Substitutions in a minibinder against a putative MerR-family transcriptional regulator

The target was a putative MerR-family transcriptional regulator from Actinomycetes.

Target sequence: MDDPVHASCGEPVVDPLAGEDCAGTLTIAEAAAATGVSTHTLRYYERAGLMRDPVARATSQHRRYSADDIRWVTFLTRLRMTGMPIREMARYARLAGAGEGNEADRLALLTEHRRRVLERLDEVQRNLAAIDKKIAVYQERIDR

Starting binder sequence: MFEELDEFDKLMYKQFEEKLSDPDNPDNKEEYKTLLKFHYADVKEEGNPTAIKLFEELIKEYL

Backbone model:
């Protein structure tokens, strides 16, 4: 757990029921901007069990995202954008949050995902080659 | 039918049912309506007919 420095904000508003860990934490809107996903996606990640660590709450009950949370969401987003199903992401997050001793299971999940990504990459590259052929035809016509 | 869901969809279904049926917390209810729509899009992409039917029933009941 790599939390920001405690009590490092400027003049924090002290609430007897609130933590003072406002330095280095982000609101959900700021976290969405930093990670490139919507606030709806961030809420879904939390409720679907994809966060490795519990997302902190301010006394107002607003979500507060640490730097570690941002790095984690960024990684999850790469998995999602390369096509990993949410249920597999949830399994990976559960293994990651369970601590040491399951590295082989995590490796297997990522290795299989990598294989699927490579299949899709190969398909995209074949489609690009077809486009390149068309571009070359038109370029030759223009250059004549 | 519920028992045919995988464990992830069971967890999500129970969560939606619990939170959407709670009359005392309207702010959480609106959040969970949005999350249900989000999850349903994933369920439709996955293509499991049982999951699609069950989450459609939740949408019909609570949205």
């Amino acid at each position: 757990m790599d939390d920001p420095v405690h009590a490092s904000c400027g003049e924090p508003v002290v609430d007897p029921l609130a933590g003072e860990d406002c330095a280095g934490t982000l609101t959900i809107a700021e976290a969405a901007a930093a990670t490139g996903v919507s606030t709806h996606t961030l809420r879904y990640y939390e409720r679907a069990g994809l966060m490795r660590d519990p997302v902190a709450r301010a006394t107002s009950q607003h979500r507060r995202y640490s730097a570690d949370d941002i790095r984690w969401v960024t990684f999850l987003t790469r998995l999602r954008m390369t096509g990993m199903p949410i249920r597999e992401m949830a399994r990976y997050a559960r293994l990651a949050g369970a601590g040491e001793g399951n590295e082989a299971d995590r490796l297997a999940l990522l290795t299989e995902h990598r294989r699927r990504v490579l299949e899709r990459l190969d398909e995209v590259q074949r489609n690009l080659a077809a486009i390149d052929k068309k571009i070359a035809v038109y370029q030759e016509r223009i250059d004549r | 039918m519920f028992e045919e869901l995988d464990e992830f969809d069971k967890l999500m279904y129970k969560q939606f049912e619990e939170k959407l049926s709670d009359p005392d917390n309207p702010d959480n209810k609106e959040e969970y309506k949005t999350l249900l729509k989000f999850h349903y899009a994933d369920v439709k992409e996955e293509g499991n007919p049982t999951a699609i039917k069950l989450f459609e029933e939740l949408i019909k009941e609570y949205l």

All structures and binding outcomes here were computed predictions, and none was tested by experiment.

Mutant 1. M12Q and K19D in helix 1, with D42S in helix 2, gave a poorer predicted binder than the starting design, which remained the parent sequence. M12 had rested against target A48, D42 had formed salt bridges with target R80 and R87, and K19 had no steady partner. The mutant could not be placed reliably on the target. Losing an acid between arginines was a plausible cost, though the substitutions were not separated.

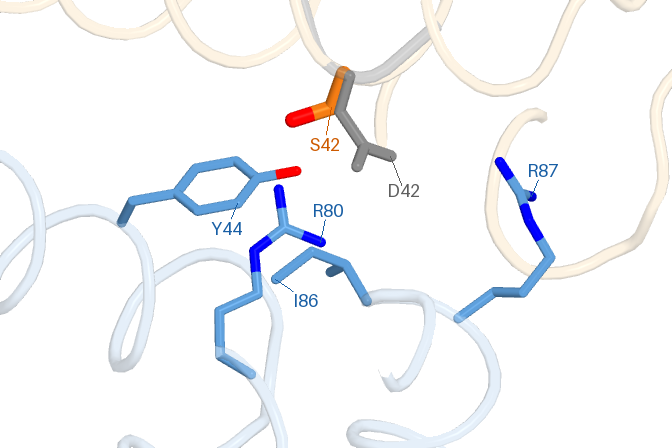
D42S near target R80, I86 and R87, with the mutant laid onto the parent's pose (old side chain gray, new one orange, target residues blue). Dashes in these pictures mark polar contacts in a single prediction; the text follows the consensus of the predictions, so the two can differ.

Mutant 2. Combining D6Q, F38N and E45L also made a poorer predicted binder. In the parent sequence, loop residue D6 paired with target R87, while on helix 2, F38 lay against target T41 and Y44 and E45 grazed target R80. No dependable pose emerged, perhaps because a charge pair and an aromatic surface were removed together.

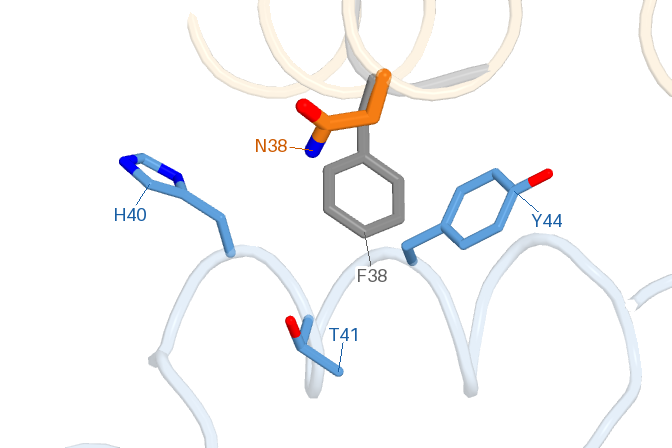
F38N beside target H40, T41 and Y44, with the mutant laid onto the parent's pose.

Mutant 3. With L11K, K19D and F38W, the design was a better predicted binder and became the parent sequence. Positions 11 and 19 of helix 1, previously without steady contacts, both reached target R47: K11 hydrogen-bonded to its backbone and D19 formed a salt bridge. The pose shifted, and position 38 left target T41 and Y44 for target R80, where the tryptophan packed and made a backbone hydrogen bond. An acid and a broad aromatic ring both suit arginine, but no single substitution could be credited.

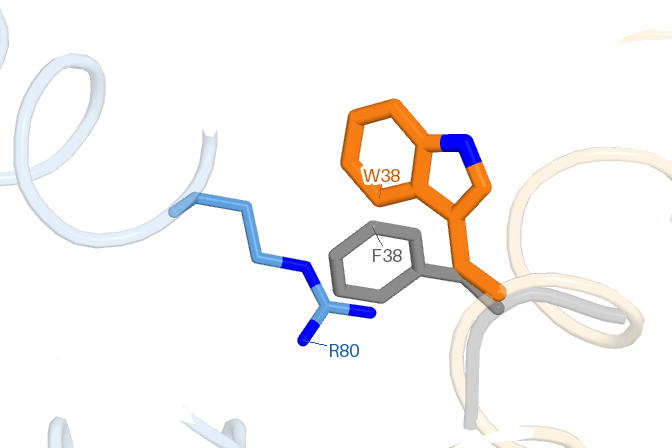
F38W next to target R80, with the old binder laid onto the new pose.

Mutant 4. K11L, W38M and the loop substitution N48D produced a much poorer predicted binder. It had no reliable placement, so only the old contacts offered clues. Leucine lacks the amine with which K11 could bond to the backbone of target R47, and methionine offers target R80 no flat ring. N48 had made no steady contact, which made the other two the likelier causes.

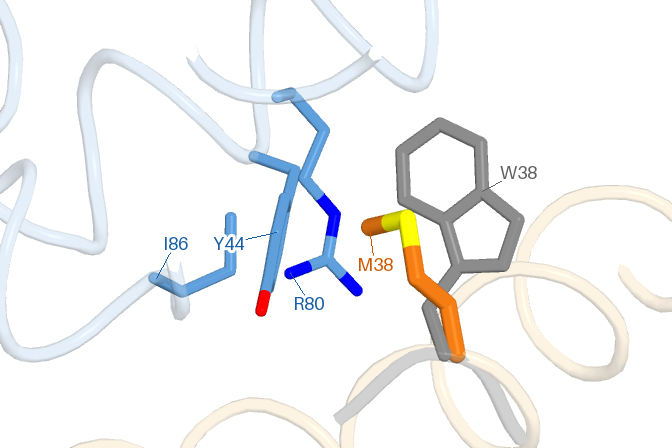
W38M among target Y44, R80 and I86.

Mutant 5. Q15I, P26E and N28D produced a much better predicted binder, and all three were carried forward. On helix 1, I15 gave up glutamine's hydrogen bond to the backbone of target R47 but still leaned on that residue. On helix 2, D28 kept its contact with target H40 and added a hydrogen bond, while position 26 stayed out of steady contact. Binder K11 also gained a bond to the backbone of target A48. Nonpolar packing at 15 and a stronger acceptor at 28 may both have helped.

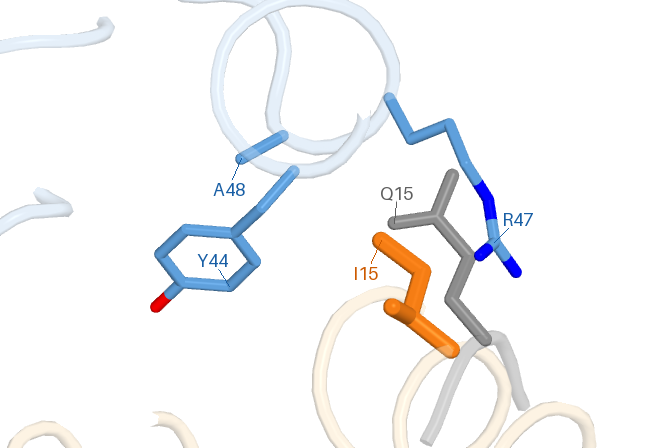
Q15I alongside target Y44, R47 and A48.

Mutant 6. The helix 2 substitutions D27I, D42S and E45K left a far poorer predicted binder. D42 had paired with target R80, touched target P85 and hydrogen-bonded to the backbone of target I86, whereas serine only skimmed the target's P85 to R87 stretch. Binder W38 lost its backbone bond to target R80 as well. K45 made a glancing contact with target P85, and position 27 had no steady partner before or after.

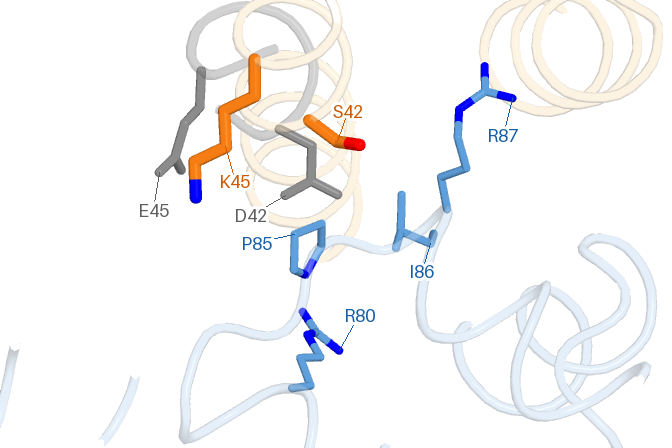
D42S and E45K with target R80, P85, I86 and R87.

Mutant 7. E31D, L35Q and E46R, again in helix 2, resulted in a much poorer predicted binder. E46R replaced a salt bridge to target R87 with a positive charge close to that arginine, which was probably repulsive. The shorter D31 lost the packing against target H40, as did Q35, although the latter stayed on target Y44 and hydrogen-bonded to target T41. Binder D42, itself unchanged, lost its bonds to target R80 and I86.

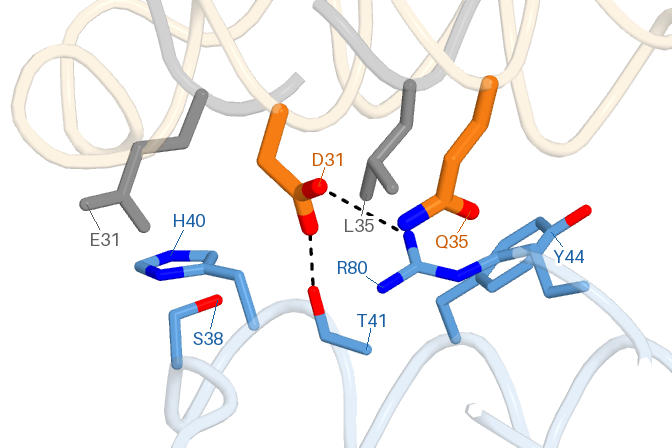
L35Q and E31D near target S38, H40, T41 and Y44.

Mutant 8. Reverting to the starting residues through K11L, I15Q and W38F made a far poorer predicted binder. The parent sequence had used K11 to bond to the backbone of target A48, I15 to cover target R47 and W38 to engage target R80. The mutant found no trustworthy pose, suggesting that at least one of these side chains mattered to the arrangement.

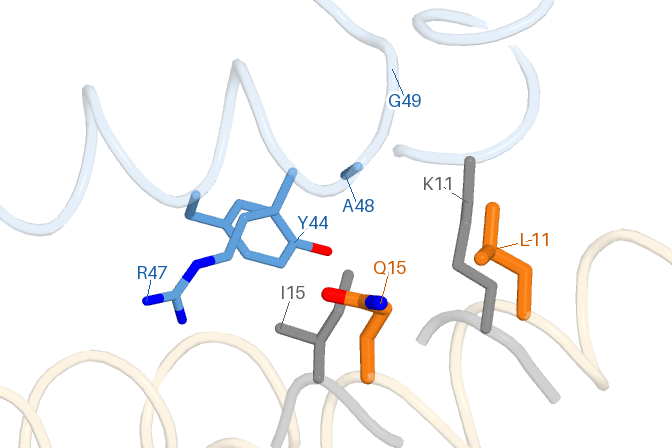
I15Q and K11L beside target Y44, R47, A48 and G49.

Mutant 9. The design carrying D6G, F8W and E31L was a much poorer predicted binder. D6 had paired with target R87, F8 on helix 1 had nestled against target I86 and R87, and E31 had touched target H40. With the new placement uncertain, the cause could only be guessed: glycine removed a complementary charge, and tryptophan may have been too bulky for the phenylalanine site.

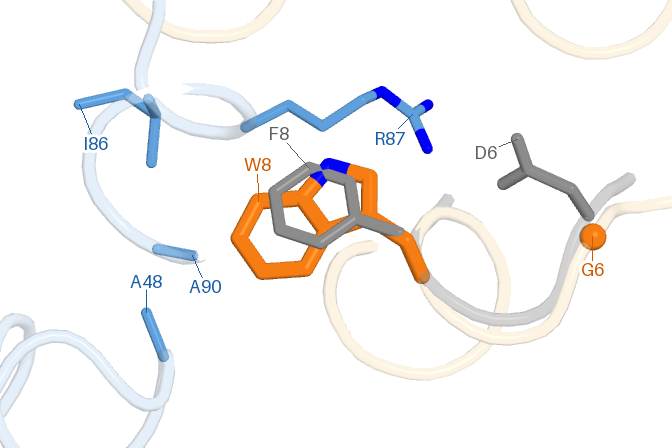
F8W and D6G around target A48, I86, R87 and A90.

Mutant 10. On its own, D42S gave a poorer predicted binder. Serine preserved the hydrogen bond to the backbone of target I86 but could not replace the salt bridge to target R80, and the contact with target P85 disappeared. Binder K11 and W38 lost their hydrogen bonds too. This isolated the value of D42 and suggested that a neutral hydrogen-bonding group did only part of its job.

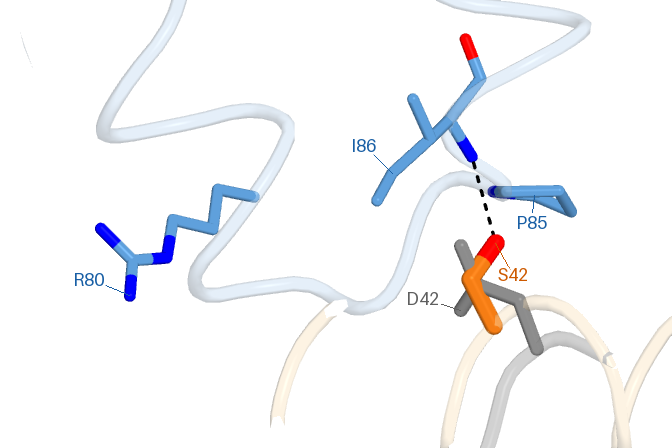
D42S with target R80, P85 and I86.

Mutant 11. F8H, D19L and L35Y together yielded a far poorer predicted binder. H8 still lay against target I86 and R87, and Y35 kept target Y44 while trading target H40 for packing and a hydrogen bond at target T41. L19, however, could not form the salt bridge to target R47, and binder K11 and W38 again lost their hydrogen bonds. The new contacts apparently did not repay those losses.

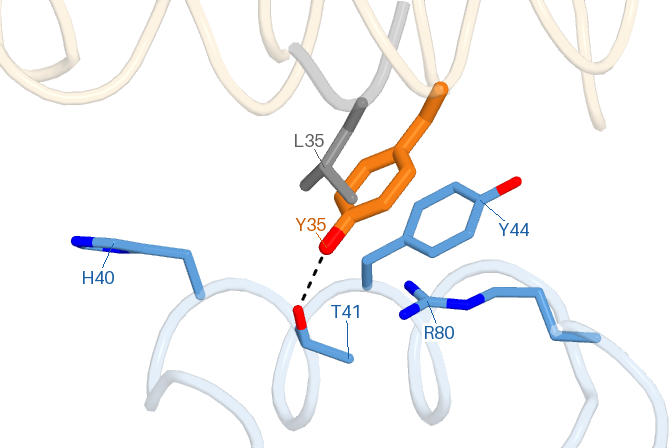
L35Y near target H40, T41, Y44 and R80.

Mutant 12. After E18K, E31M and E46D, the design was a much poorer predicted binder, with no pose that could be trusted. E18 on helix 1 had formed a salt bridge with target R47, so lysine reversed a well-matched charge. E46D shortened the acid that had reached target R87, and E31M removed the acid beside target H40. Any of these could have contributed.

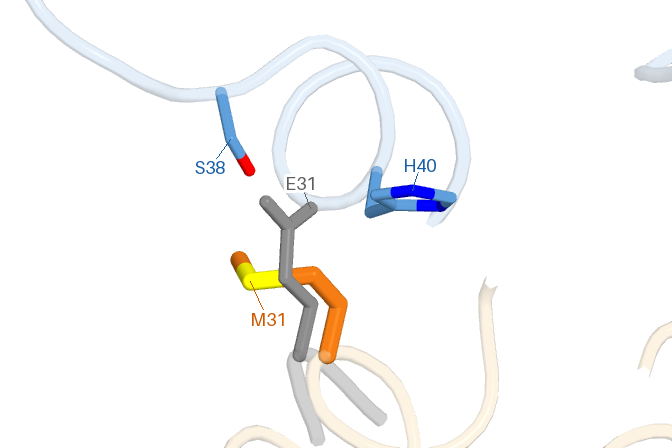
E31M next to target S38 and H40.

Mutant 13. The single substitution Y32G in helix 2 made a better predicted binder, which became the parent sequence. Tyrosine had pressed against target H40, and glycine hardly reached it. Elsewhere, binder D19 gained a hydrogen bond to that histidine, and binder I15 extended its packing to target Y44 and A48. Glycine usually costs helix stability, but removing the ring may have let helix 1 settle closer to the target.

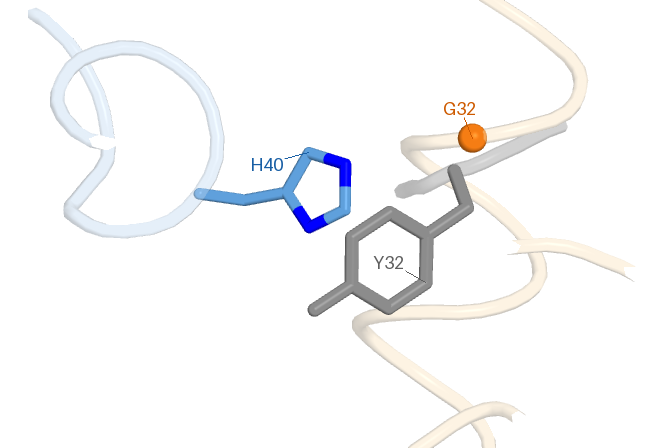
Y32G beside target H40.

Mutant 14. M12Q, D42S and E45K led to a poorer predicted binder. M12 had sat among target Y44, A48 and I86, and glutamine exchanged that nonpolar packing for a hydrogen bond to the tyrosine. S42 touched target P85 but made neither of aspartate's bonds to target R80 and I86, while K45 had no steady contact. Binder E18 also lost its salt bridge to target R47.

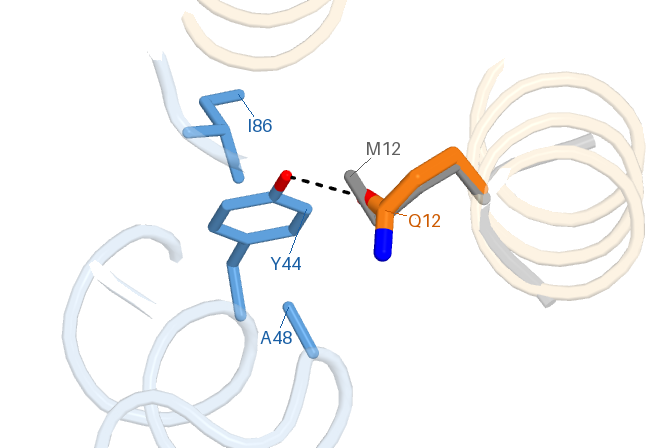
M12Q among target Y44, A48 and I86.

Mutant 15. Changing one face of helix 2 with L35A, W38K and D42L gave a far poorer predicted binder that could not be positioned reliably. Alanine trimmed the side chain that had covered target Y44. Lysine put a positive charge where tryptophan had lain against target R80 and M81, and leucine removed the acid paired with that same arginine. Both packing and charge balance probably suffered.

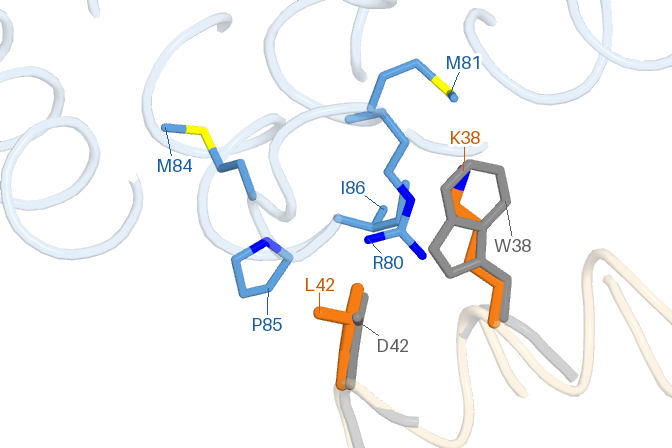
D42L and W38K near target R80, M81, P85 and I86, with the mutant laid onto the parent's pose.

Mutant 16. E31D, G32D and D42H amounted to a much poorer predicted binder. E31 had hydrogen-bonded to target S38 and touched target H40, but neither new aspartate held a steady contact. H42 lay against target Y44 instead of engaging target R80, P85 and I86. The pose shifted, and a new salt bridge from binder D19 to target R43 evidently did not compensate.

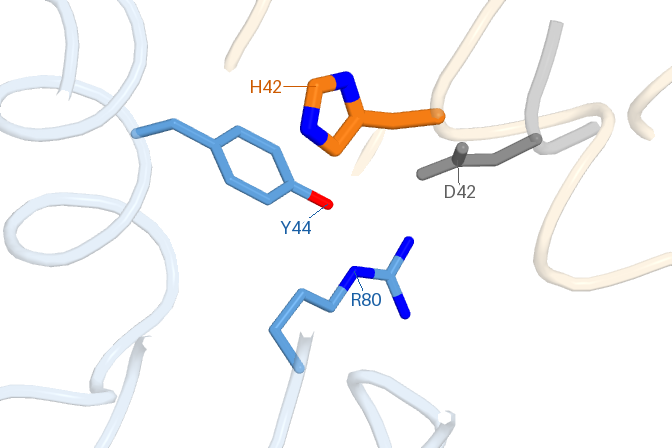
D42H with target Y44 and R80, with the old binder laid onto the new pose.

Mutant 17. D27I alone made a far poorer predicted binder. Neither side chain at this helix 2 position made steady contact with the target. Binder W38 lost its contact with target M81 and binder F8 gained one with target A90, which hardly explained so large a drop. The aspartate may have supported the binder's own structure or overall charge, and its loss may also have hurt mutant 6.

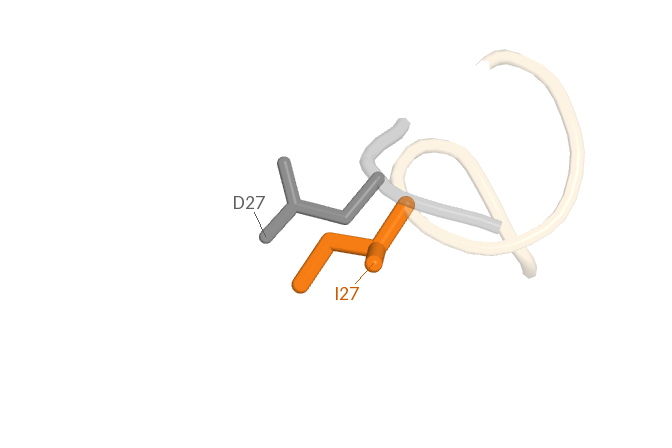
D27I, with no target residue close enough to be drawn.

Mutant 18. With M12Y, D28T and D42M, the result was a much poorer predicted binder whose placement remained uncertain. D28 had touched target H40 and paired with target R43, and D42 had paired with target R80, so neutral replacements ruled out those salt bridges. Tyrosine may also have fitted less easily than flexible methionine among target Y44, A48 and I86.

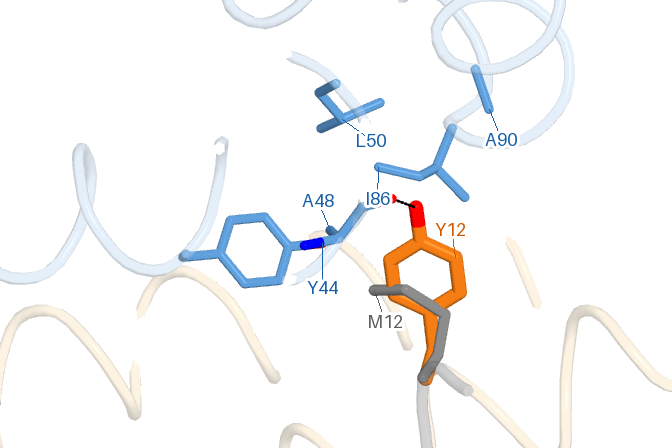
M12Y surrounded by target Y44, A48, L50, I86 and A90.

Mutant 19. E18K, D28E and D42L turned the parent sequence into a far poorer predicted binder. K18 lost the salt bridge to target R47, and E28, despite keeping its charge, left target H40 and R43 and only brushed target R47. L42 found nonpolar contacts with target Y44 and I86 in a shifted pose, but these apparently could not replace the charge pairs.

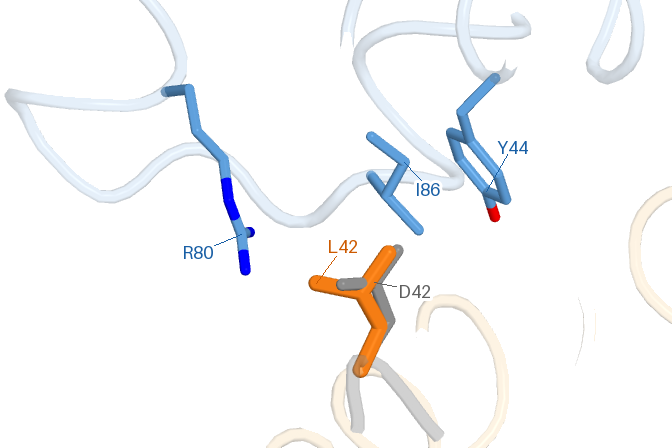
D42L near target Y44, R80 and I86, with the old binder laid onto the new pose.

The best design overall was mutant 13, a much better predicted binder than the start, with a confidently modelled interface. It carried L11K, Q15I, K19D, P26E, N28D, Y32G and F38W.

Final binder sequence: MFEELDEFDKKMYKIFEEDLSDPDNEDDKEEGKTLLKWHYADVKEEGNPTAIKLFEELIKEYL

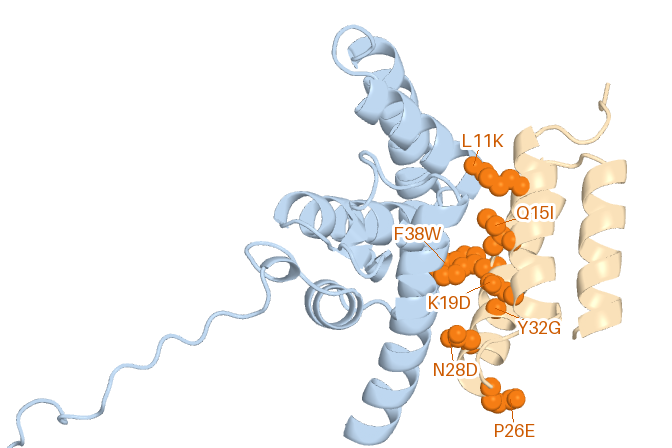
The whole final complex, with the target pale blue, the binder pale orange and the side chains that differ from the start as orange spheres.

For this target, the predictions favored a nonpolar center bordered by acids that met its arginines. Binder D6, D9 and E46 paired with target R87, binder E18 and D19 with target R47, binder D28 with target R43, and binder D42 with target R80. D42 had the most direct support among these, since serine alone fell short there. Binder D19, D28 and E31 also gathered around target H40, where glycine was preferred to tyrosine at binder position 32.

In the center, the favored design placed hydrophobic binder residues F8, M12, I15, F16 and L35 across target Y44, A48 and I86. It also set binder W38 against target R80 and M81, and binder K11 against target A48. These preferences rested on modelled contacts and grouped substitutions, so their individual weights remained uncertain.

The predictions generally disfavored mutants that neutralized or reversed the interface acids, brought positive charge up against the target's arginine side chains, or made the central residues more polar. They also favored aspartate over isoleucine at binder position 27, so a lack of target contacts did not make a position safe to change.